The target is a DUF503 domain-containing protein from a Candidatus Rokubacteria bacterium: MRCSPGSSAASASTASAGSSPETSSRSTRARKWRALSRASTPEGAVSAARVALGLIELHLPDVGSLKGKRHVLKGLKEKVRARFQVAVAEVDHQDVWQRATLAVAYVSADARHANTVVSKAMDFIEDNVEGQVLETFVEIL

The starting design is a 65-residue minibinder: MFLEIYRAAMEAINGFSDRQGAIEIFDEFSAMFRDFARREGLSREFEEAHAEYSAVFREWLRRNQ

Backbone model:
């Protein structure tokens, strides 16, 4: 049991506009990733590196076990990484068989390019998942 | 630049309840930024930042095991 989070240096992470109960997992994820947005522009006006972040929530109706979910998502994530060279990871609903939230990220000196890469990667996920996309969200950090 | 982005990623990871997810995100972010740094001629800066934040991440994993 850990009494405190790692470092208490996360004091600047309180920029949330308030979470709605209806979309609490999405709102929590977005708040955490908005904290990344503030950090990705350390000097303000200079856009040396820009990160596009996509969140995609999936319904996986044909998954019948947690092991089966992990296998399906592993294959999908590997294809996405290989094709688009994006960062991709499961960030929510790890304990729910038929639901997953994936984060997709790409860094570029050109924000428009980063947005395009992430958007294409998310389209690929939608076209290749055996299930449905419930929600997507894309933001430039 | 890399330090600020790694710091933000580590803070975001601290909110996950799944250590495997945190490991995956750290590895994915590192690979993404290594690739970018190589293309921009910033590999030394990246490897310095990565070494620093790898130590921070290992401590986080130890405290959350």
């Amino acid at each position: 049991m850990r009494c405190s989070p790692g470092s208490s240096a996360a004091s600047a992470s309180t920029a949330s506009a308030g979470s709605s109960p209806e979309t609490s997992s999405r709102s929590t994820r977005a708040r955490k990733w908005r904290a990344l947005s503030r950090a990705s522009t350390p000097e303000g006006a200079v856009s040396a590196a820009r990160v596009a972040l996509g969140l995609i929530e999936l319904h996986l109706p044909d998954v019948g076990s947690l092991k089966g979910k992990r296998h399906v998502l592993k294959g999908l994530k590997e294809k996405v990484r290989a094709r688009f060279q994006v960062a991709v990871a499961e960030v929510d609903h790890q304990d729910v068989w038929q639901r997953a939230t994936l984060a997709v990220a790409y860094v570029s000196a050109d924000a428009r390019h980063a947005n395009t890469v992430v958007s294409k990667a998310m389209d690929f996920i939608e076209d290749n998942v055996e299930g449905q996309v419930l929600e997507t969200f894309v933001e430039i950090l | 630049m890399f330090l600020e982005i790694y710091r933000a990623a580590m803070e975001a990871i601290n909110g996950f309840s799944d250590r495997q997810g945190a490991i995956e995100i750290f590895d994915e972010f590192s690979a993404m930024f290594r690739d970018f740094a190589r293309r921009e001629g910033l590999s030394r800066e990246f490897e310095e930042a990565h070494a620093e934040y790898s130590a921070v991440f290992r401590e986080w994993l130890r405290r959350n095991q």

The site is a largely nonpolar sheet surface that includes target Val51, Ala87, Val91 and Val107, bordered by the positively charged Lys77 and Arg81. The binder covers it with two helices and their connecting loop. All structures and effects come from comparing computed models, and none is measured. Each variant is made from the best design so far, called the reference.

## Variant 1: A12H and E28Y

Binder Ala12 grazes target Lys32, while binder Glu28 pairs with target Arg81, touches Ala87 and hydrogen-bonds to the Val88 backbone. For the A12H/E28Y variant, we'd expect stronger binding than the starting design's, and it becomes the reference.

In a shifted pose, His12 touches target Ala39 and Leu141 and hydrogen-bonds to Glu139, while Tyr28 lies against target Arg81. The added contacts may outweigh the lost salt bridge, though neither replacement can be credited alone.

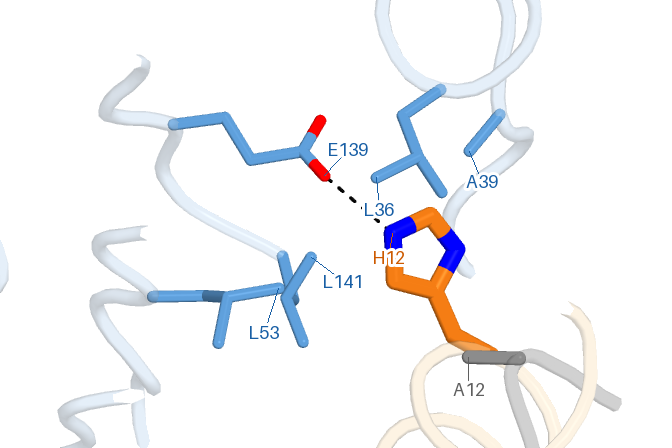
A12H, with the old side chain gray, the new one orange, and target residues including Ala39, Glu139 and Leu141 blue. Dashes in these pictures mark polar contacts in a single prediction; the discussion ignores those that don't recur across predictions.

## Variant 2: M1W

M1W enlarges the binder's first residue, which rests on target Val46. The variant's affinity is estimated to be far lower than the reference's. No reliable pose emerges, so a poor fit for the bulky indole is only a conjecture.

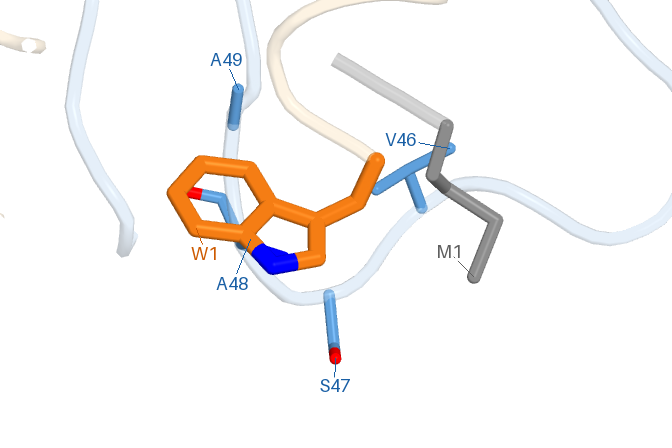
M1W overlaid on the reference pose, beside target Val46, Ser47, Ala48 and Ala49.

## Variant 3: I5L

I5L moves a branch in binder Ile5, which touches target Pro42. The predicted hold is neither tighter nor looser, and Ile5 stays. Leu5 meets target Val51 as the binder shifts, and contacts gained with target Val91 may offset those lost with Val46 and Ala103.

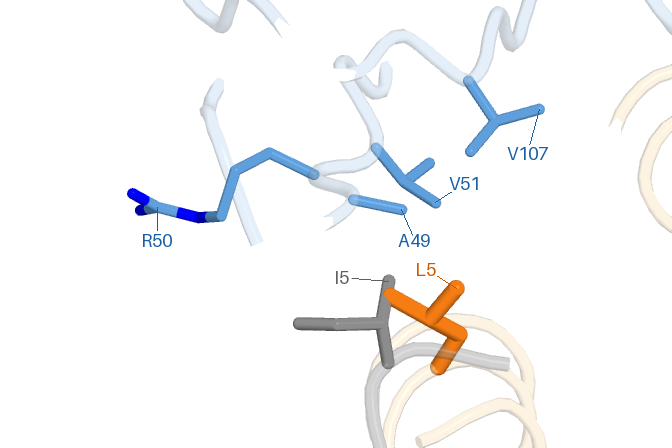
I5L near target Ala49, Arg50, Val51 and Val107.

## Variant 4: H12F and D18T

Binder His12 hydrogen-bonds to target Glu139, and binder Asp18 contacts target Val91 and Gln94. Versus the reference, the H12F/D18T variant is probably the weaker binder.

Phe12 lies on target Leu53 and Thr18 hydrogen-bonds to target Gln94, but the pose moves and binder Phe16 leaves target Leu55. Phenylalanine cannot supply histidine's hydrogen bond, which may contribute to the decline.

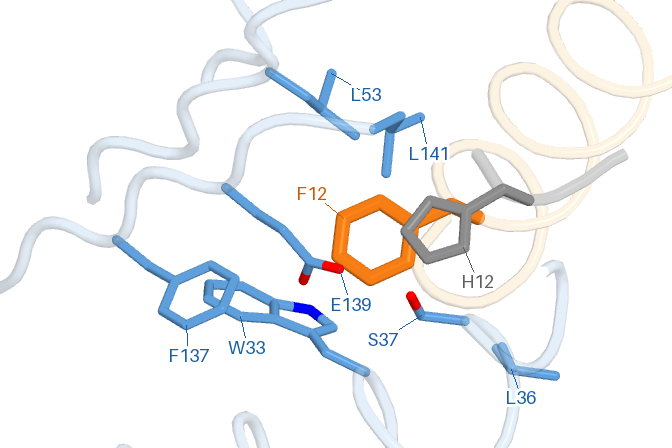
H12F among target residues including Leu53, Phe137, Glu139 and Leu141.

## Variant 5: Y28Q and M32F

Binder Tyr28 leans on target Arg81, and binder Met32 covers target Ala87, Ala105, Tyr106 and Val107. With Y28Q and M32F, the binder is predicted to bind far less avidly. Its placement is uncertain, and either the ring removed or the ring added could be responsible.

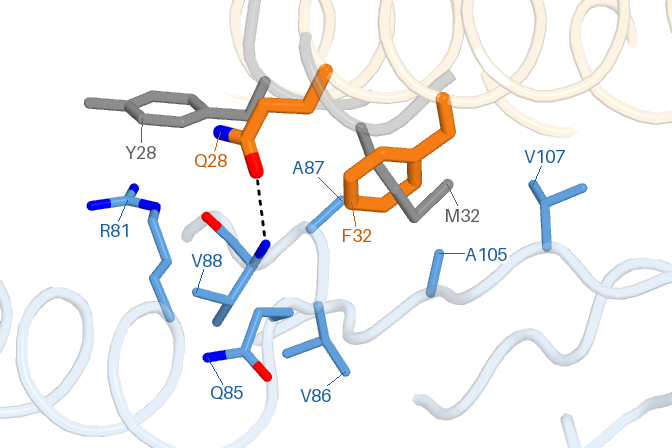
Y28Q and M32F near target Arg81, Ala87, Ala105 and Val107.

## Variant 6: E24K

E24K reverses the charge of binder Glu24, which forms salt bridges with target Lys77 and Arg81. We'd expect binding to be much weaker than the reference's. The model offers no dependable pose, but repulsion between the new lysine and that positive patch is a likely cause.

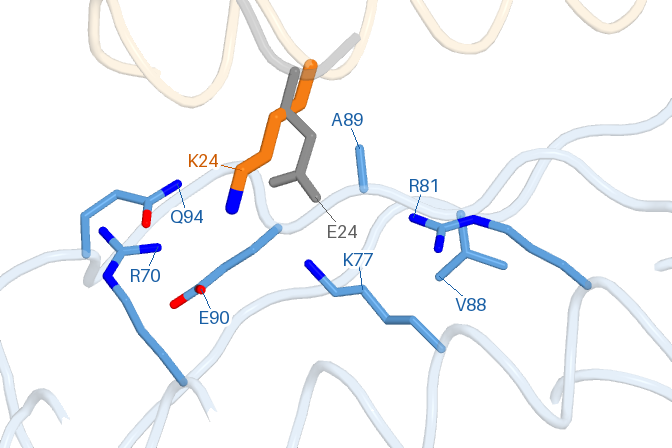
E24K overlaid on the reference pose, near target Lys77, Arg81 and Glu90.

## Variant 7: F2H and Y28F

Binder Phe2 only brushes target Ala49, while binder Tyr28 contacts target Arg81. The F2H/Y28F variant's estimated affinity is far below the reference's. Without a trustworthy pose, the cost of a more polar position 2 cannot be separated from that of losing the tyrosine hydroxyl.

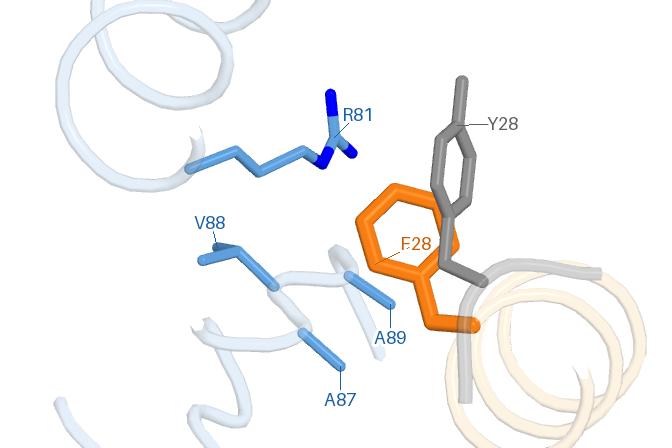
Y28F overlaid on the reference pose, beside target Arg81, Ala87, Val88 and Ala89.

## Variant 8: D18L and R19E

Binder Asp18 makes a backbone hydrogen bond with target Val91 and touches Gln94, close to the like-charged Asp92. Binder Arg19 has no lasting partner. The predicted effect of D18L with R19E is a much looser hold.

Neither new residue keeps steady contact, and binder Glu24 loses its bond to the target Glu90 backbone. Losing the loop's attachment may cost more than any relief of repulsion returns.

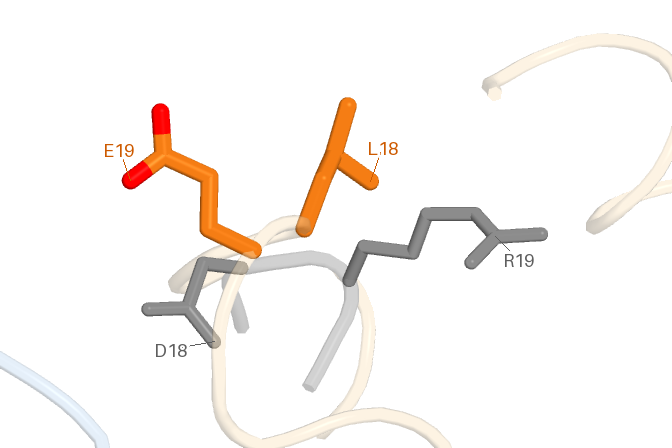
D18L and R19E, with no target residue near enough to be drawn.

## Variant 9: I5M

I5M puts an unbranched chain where binder Ile5 touches target Pro42. Versus the reference, the variant is predicted to be much the weaker binder, and its pose is unresolved. Since leucine is tolerated, shape may matter here as well as hydrophobicity.

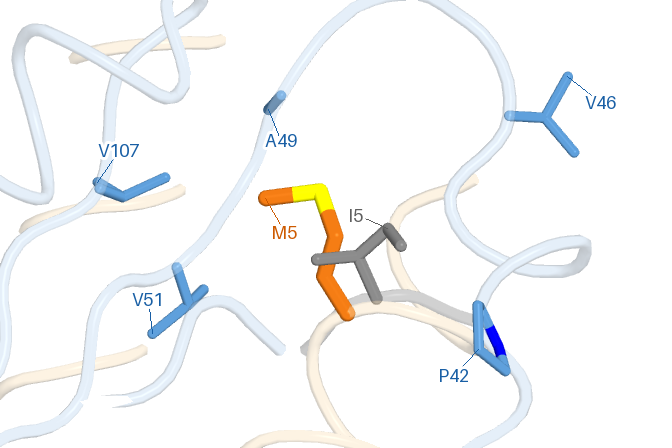
I5M near target Pro42, Val46, Ala49, Val51 and Val107.

## Variant 10: F16W and D18S

Binder Phe16 lies against target Leu36, Leu53 and Leu55, and binder Asp18 sits near target Asp92. With F16W and D18S, the model suggests, the binder may well bind more avidly. Both replacements enter the reference.

In the shifted pose, Trp16 spans target Leu55, Val91 and Ala103. Ser18 keeps the backbone bond to target Val91 and adds a hydrogen bond to the Glu90 backbone. A broader ring and a small, uncharged polar residue could both help, but their shares are unknown.

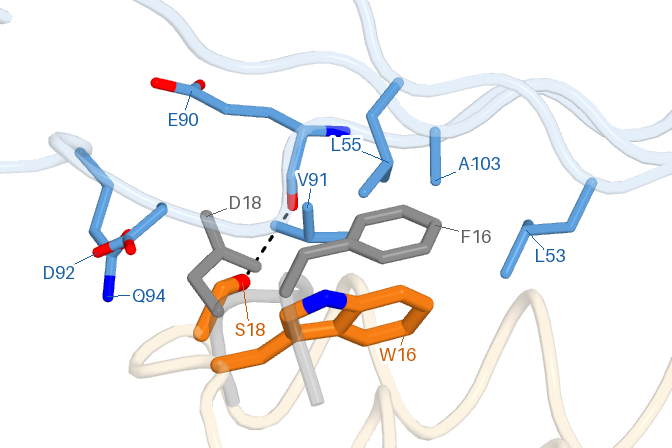
F16W and D18S with target residues including Leu55, Glu90, Val91, Asp92 and Ala103.

## Variant 11: M1R and E4G

Binder Met1 now touches target Ala48, while binder Glu4 makes no persistent contact. For the M1R/E4G variant, we'd expect far weaker binding than the reference's.

Arg1 reaches target Val46, Gly4 has no steady partner, and the shifted binder loses packing at Ile5, Ala8 and Ile25. Glycine may loosen the first helix, although arginine could also be at fault.

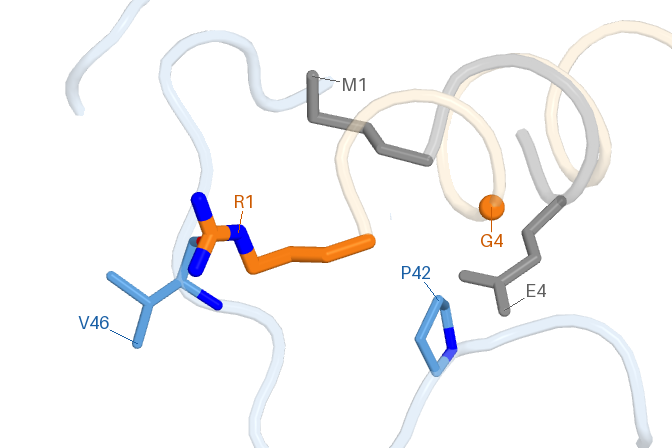
M1R and E4G with target Pro42 and Val46.

## Variant 12: F29V

F29V shrinks binder Phe29, which contacts target Val51, Ala105 and Leu141. Affinity is estimated to be far higher than the reference's, and Val29 is carried forward.

Valine retains only target Val51, while binder Trp16 gains target Leu53. The smaller side chain may let the surrounding interface settle more comfortably against the sheet, even though it touches less itself.

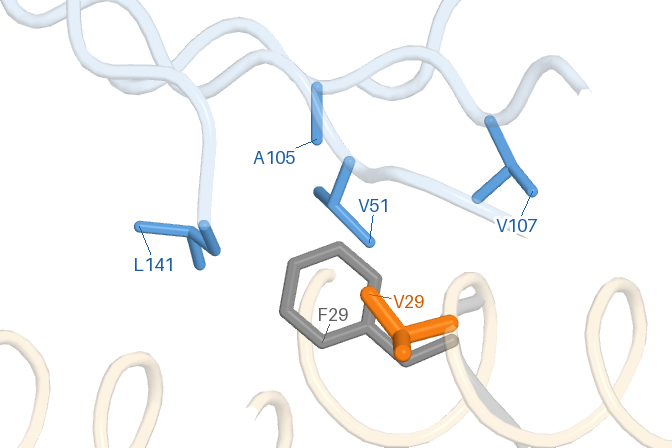
F29V facing target Val51, Ala105, Val107 and Leu141.

## Variant 13: S17L and F33M

Binder Ser17 hydrogen-bonds to target Asp92 and the Val91 backbone, and binder Phe33 covers target Ala49, Val51 and Val107. S17L with F33M gives a far looser computed hold.

Leu17 merely skims target Val91, as Met33 does target Ala49 and Val107, and binder Tyr28 loses target Tyr106 and Val107. The missing loop hydrogen bonds are a plausible cause, though S17L is not tested alone.

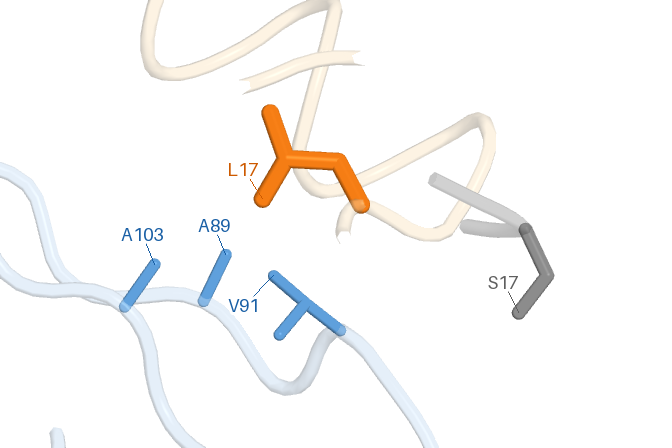
S17L near target Ala89, Val91 and Ala103.

## Variant 14: F33V

F33V removes the binder ring that lies over target Ala49, Val51 and Val107. The variant is predicted to be about as good a binder as the reference, which keeps Phe33. Val33 still reaches target Ala49 and Val107, and binder Phe36 gains target Val107 and Ser108, perhaps compensating for the lost bulk.

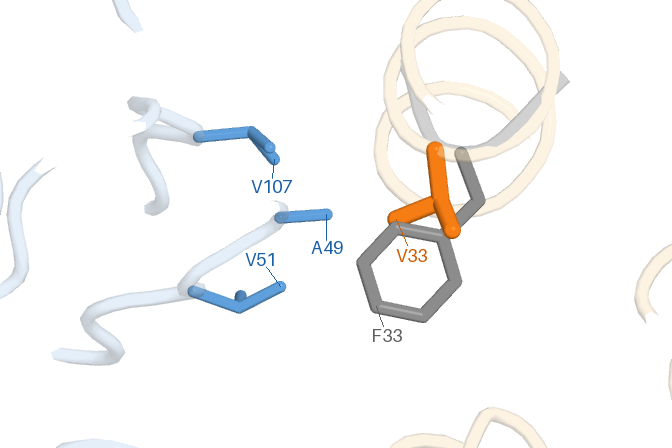
F33V beside target Ala49, Val51 and Val107.

## Variant 15: M1L

Binder Met1 rests on target Ala48. With M1L, the binder is expected to bind far less avidly. Leu1 finds no stable contact, but nothing else changes, so the contacts do not explain the size of the loss.

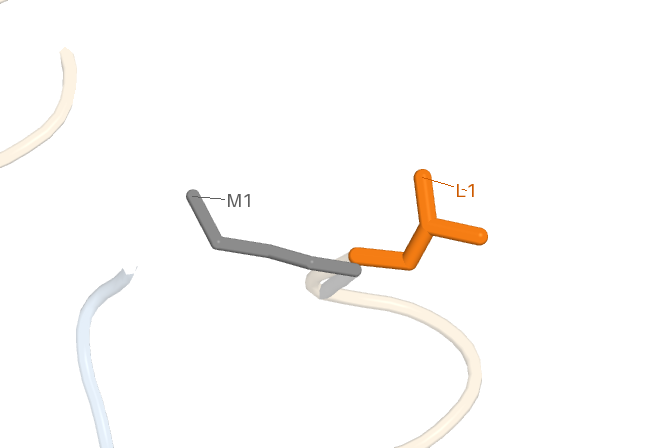
M1L, with no target residue close enough to be shown.

## Variant 16: V29I and F36E

Binder Val29 touches target Val51, and binder Phe36 lies along target Ser47, Ala48 and Ala49. For the V29I/F36E variant, we'd expect binding on par with the reference's, and neither replacement is kept.

Ile29 retains target Val51, Glu36 touches target Ala49, and binder Glu40 gains a hydrogen bond to target Ser47. Isoleucine resembles valine, and position 36 may be exposed enough to accept a charge.

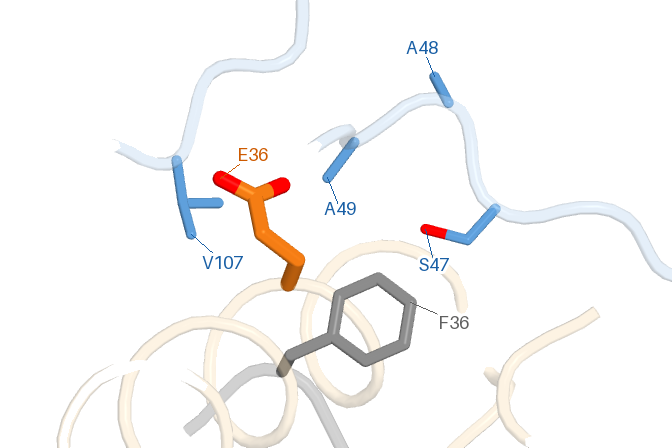
F36E near target Ser47, Ala48, Ala49 and Val107.

## Variant 17: I5D

I5D places a charge where binder Ile5 now meets target Val51 and Leu141. The estimated affinity is far lower than the reference's. Asp5 scarcely reaches target Ala49, Arg50 and Leu141, and binder Val29 leaves target Val51 as the pose shifts. This nonpolar patch probably offers a carboxylate little in exchange for the water it must shed.

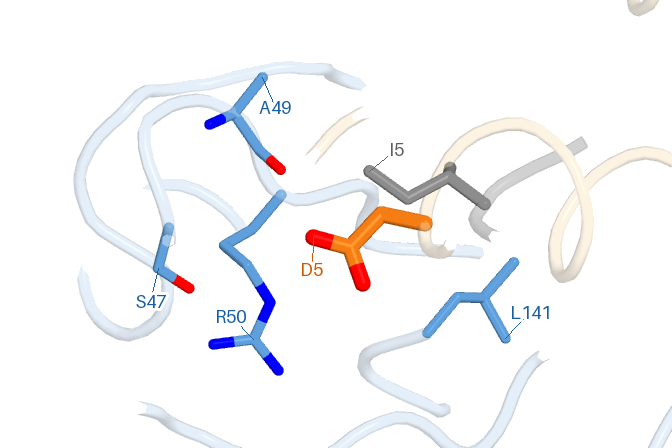
I5D near target Ser47, Ala49, Arg50 and Leu141.

## Variant 18: W16Y and E40S

Binder Trp16 covers target Leu53, Leu55, Val91 and Ala103, whereas binder Glu40 has no regular partner. W16Y with E40S is predicted to loosen the hold greatly, and no convincing pose results. Tyrosine's smaller, hydroxyl-bearing ring may suit this patch poorly, though serine could also weaken the helix.

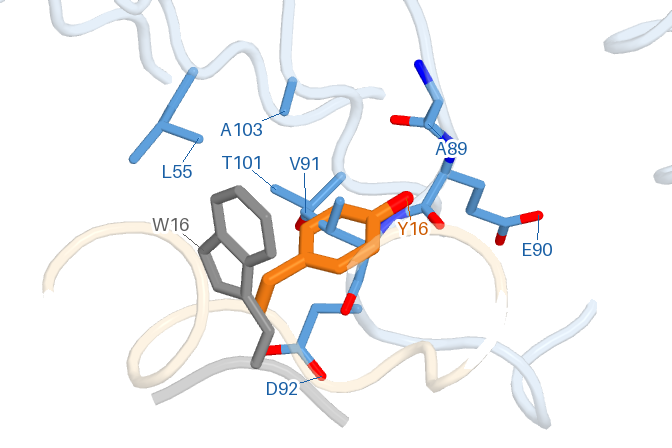
W16Y overlaid on the reference pose, near target Leu55, Val91 and Ala103.

## What the target favors

The best design is variant 12, which carries A12H, F16W, D18S, E28Y and F29V and is predicted to bind far more strongly than the starting design.

Its sequence is: MFLEIYRAAMEHINGWSSRQGAIEIFDYVSAMFRDFARREGLSREFEEAHAEYSAVFREWLRRNQ

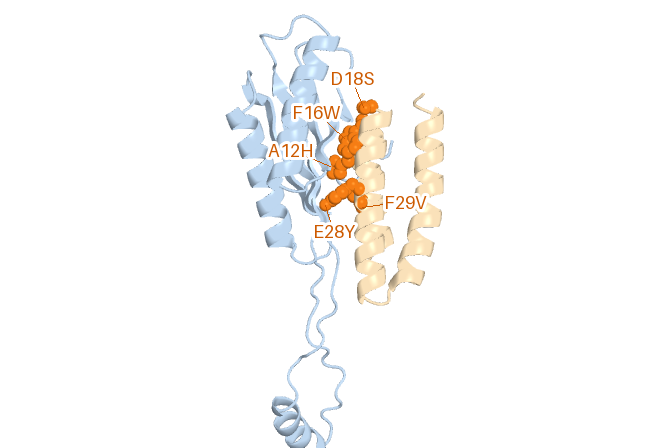
The final complex, with the target pale blue, the binder pale orange and the side chains that differ from the start as orange spheres.

The predictions favor nonpolar side chains fitted to the sheet, with polar anchors at its edges. In the binder's loop, that means a broad Trp16 over target Leu53, Leu55, Val91 and Ala103, followed by small, polar Ser17 and Ser18 bonding along target Glu90 to Asp92. On the helices, binder His12 bonds to target Glu139, acidic binder Glu24 pairs with target Arg81, and binder Tyr28 lies on the sheet and bonds to the target Val107 backbone. Of these binder positions, only 24 is tested alone.

Single replacements favor methionine at binder position 1, a branched hydrophobic residue at 5, and compact valine over phenylalanine at 29. Position 33 accepts valine, and 36 accepts glutamate, at least alongside Ile29. The models disfavor a positive charge at 24, aspartate or methionine at 5, and tryptophan or leucine at 1. Paired replacements also suggest caution about putting leucine at 17 or 18, or replacing His12, Trp16, Tyr28 or Met32.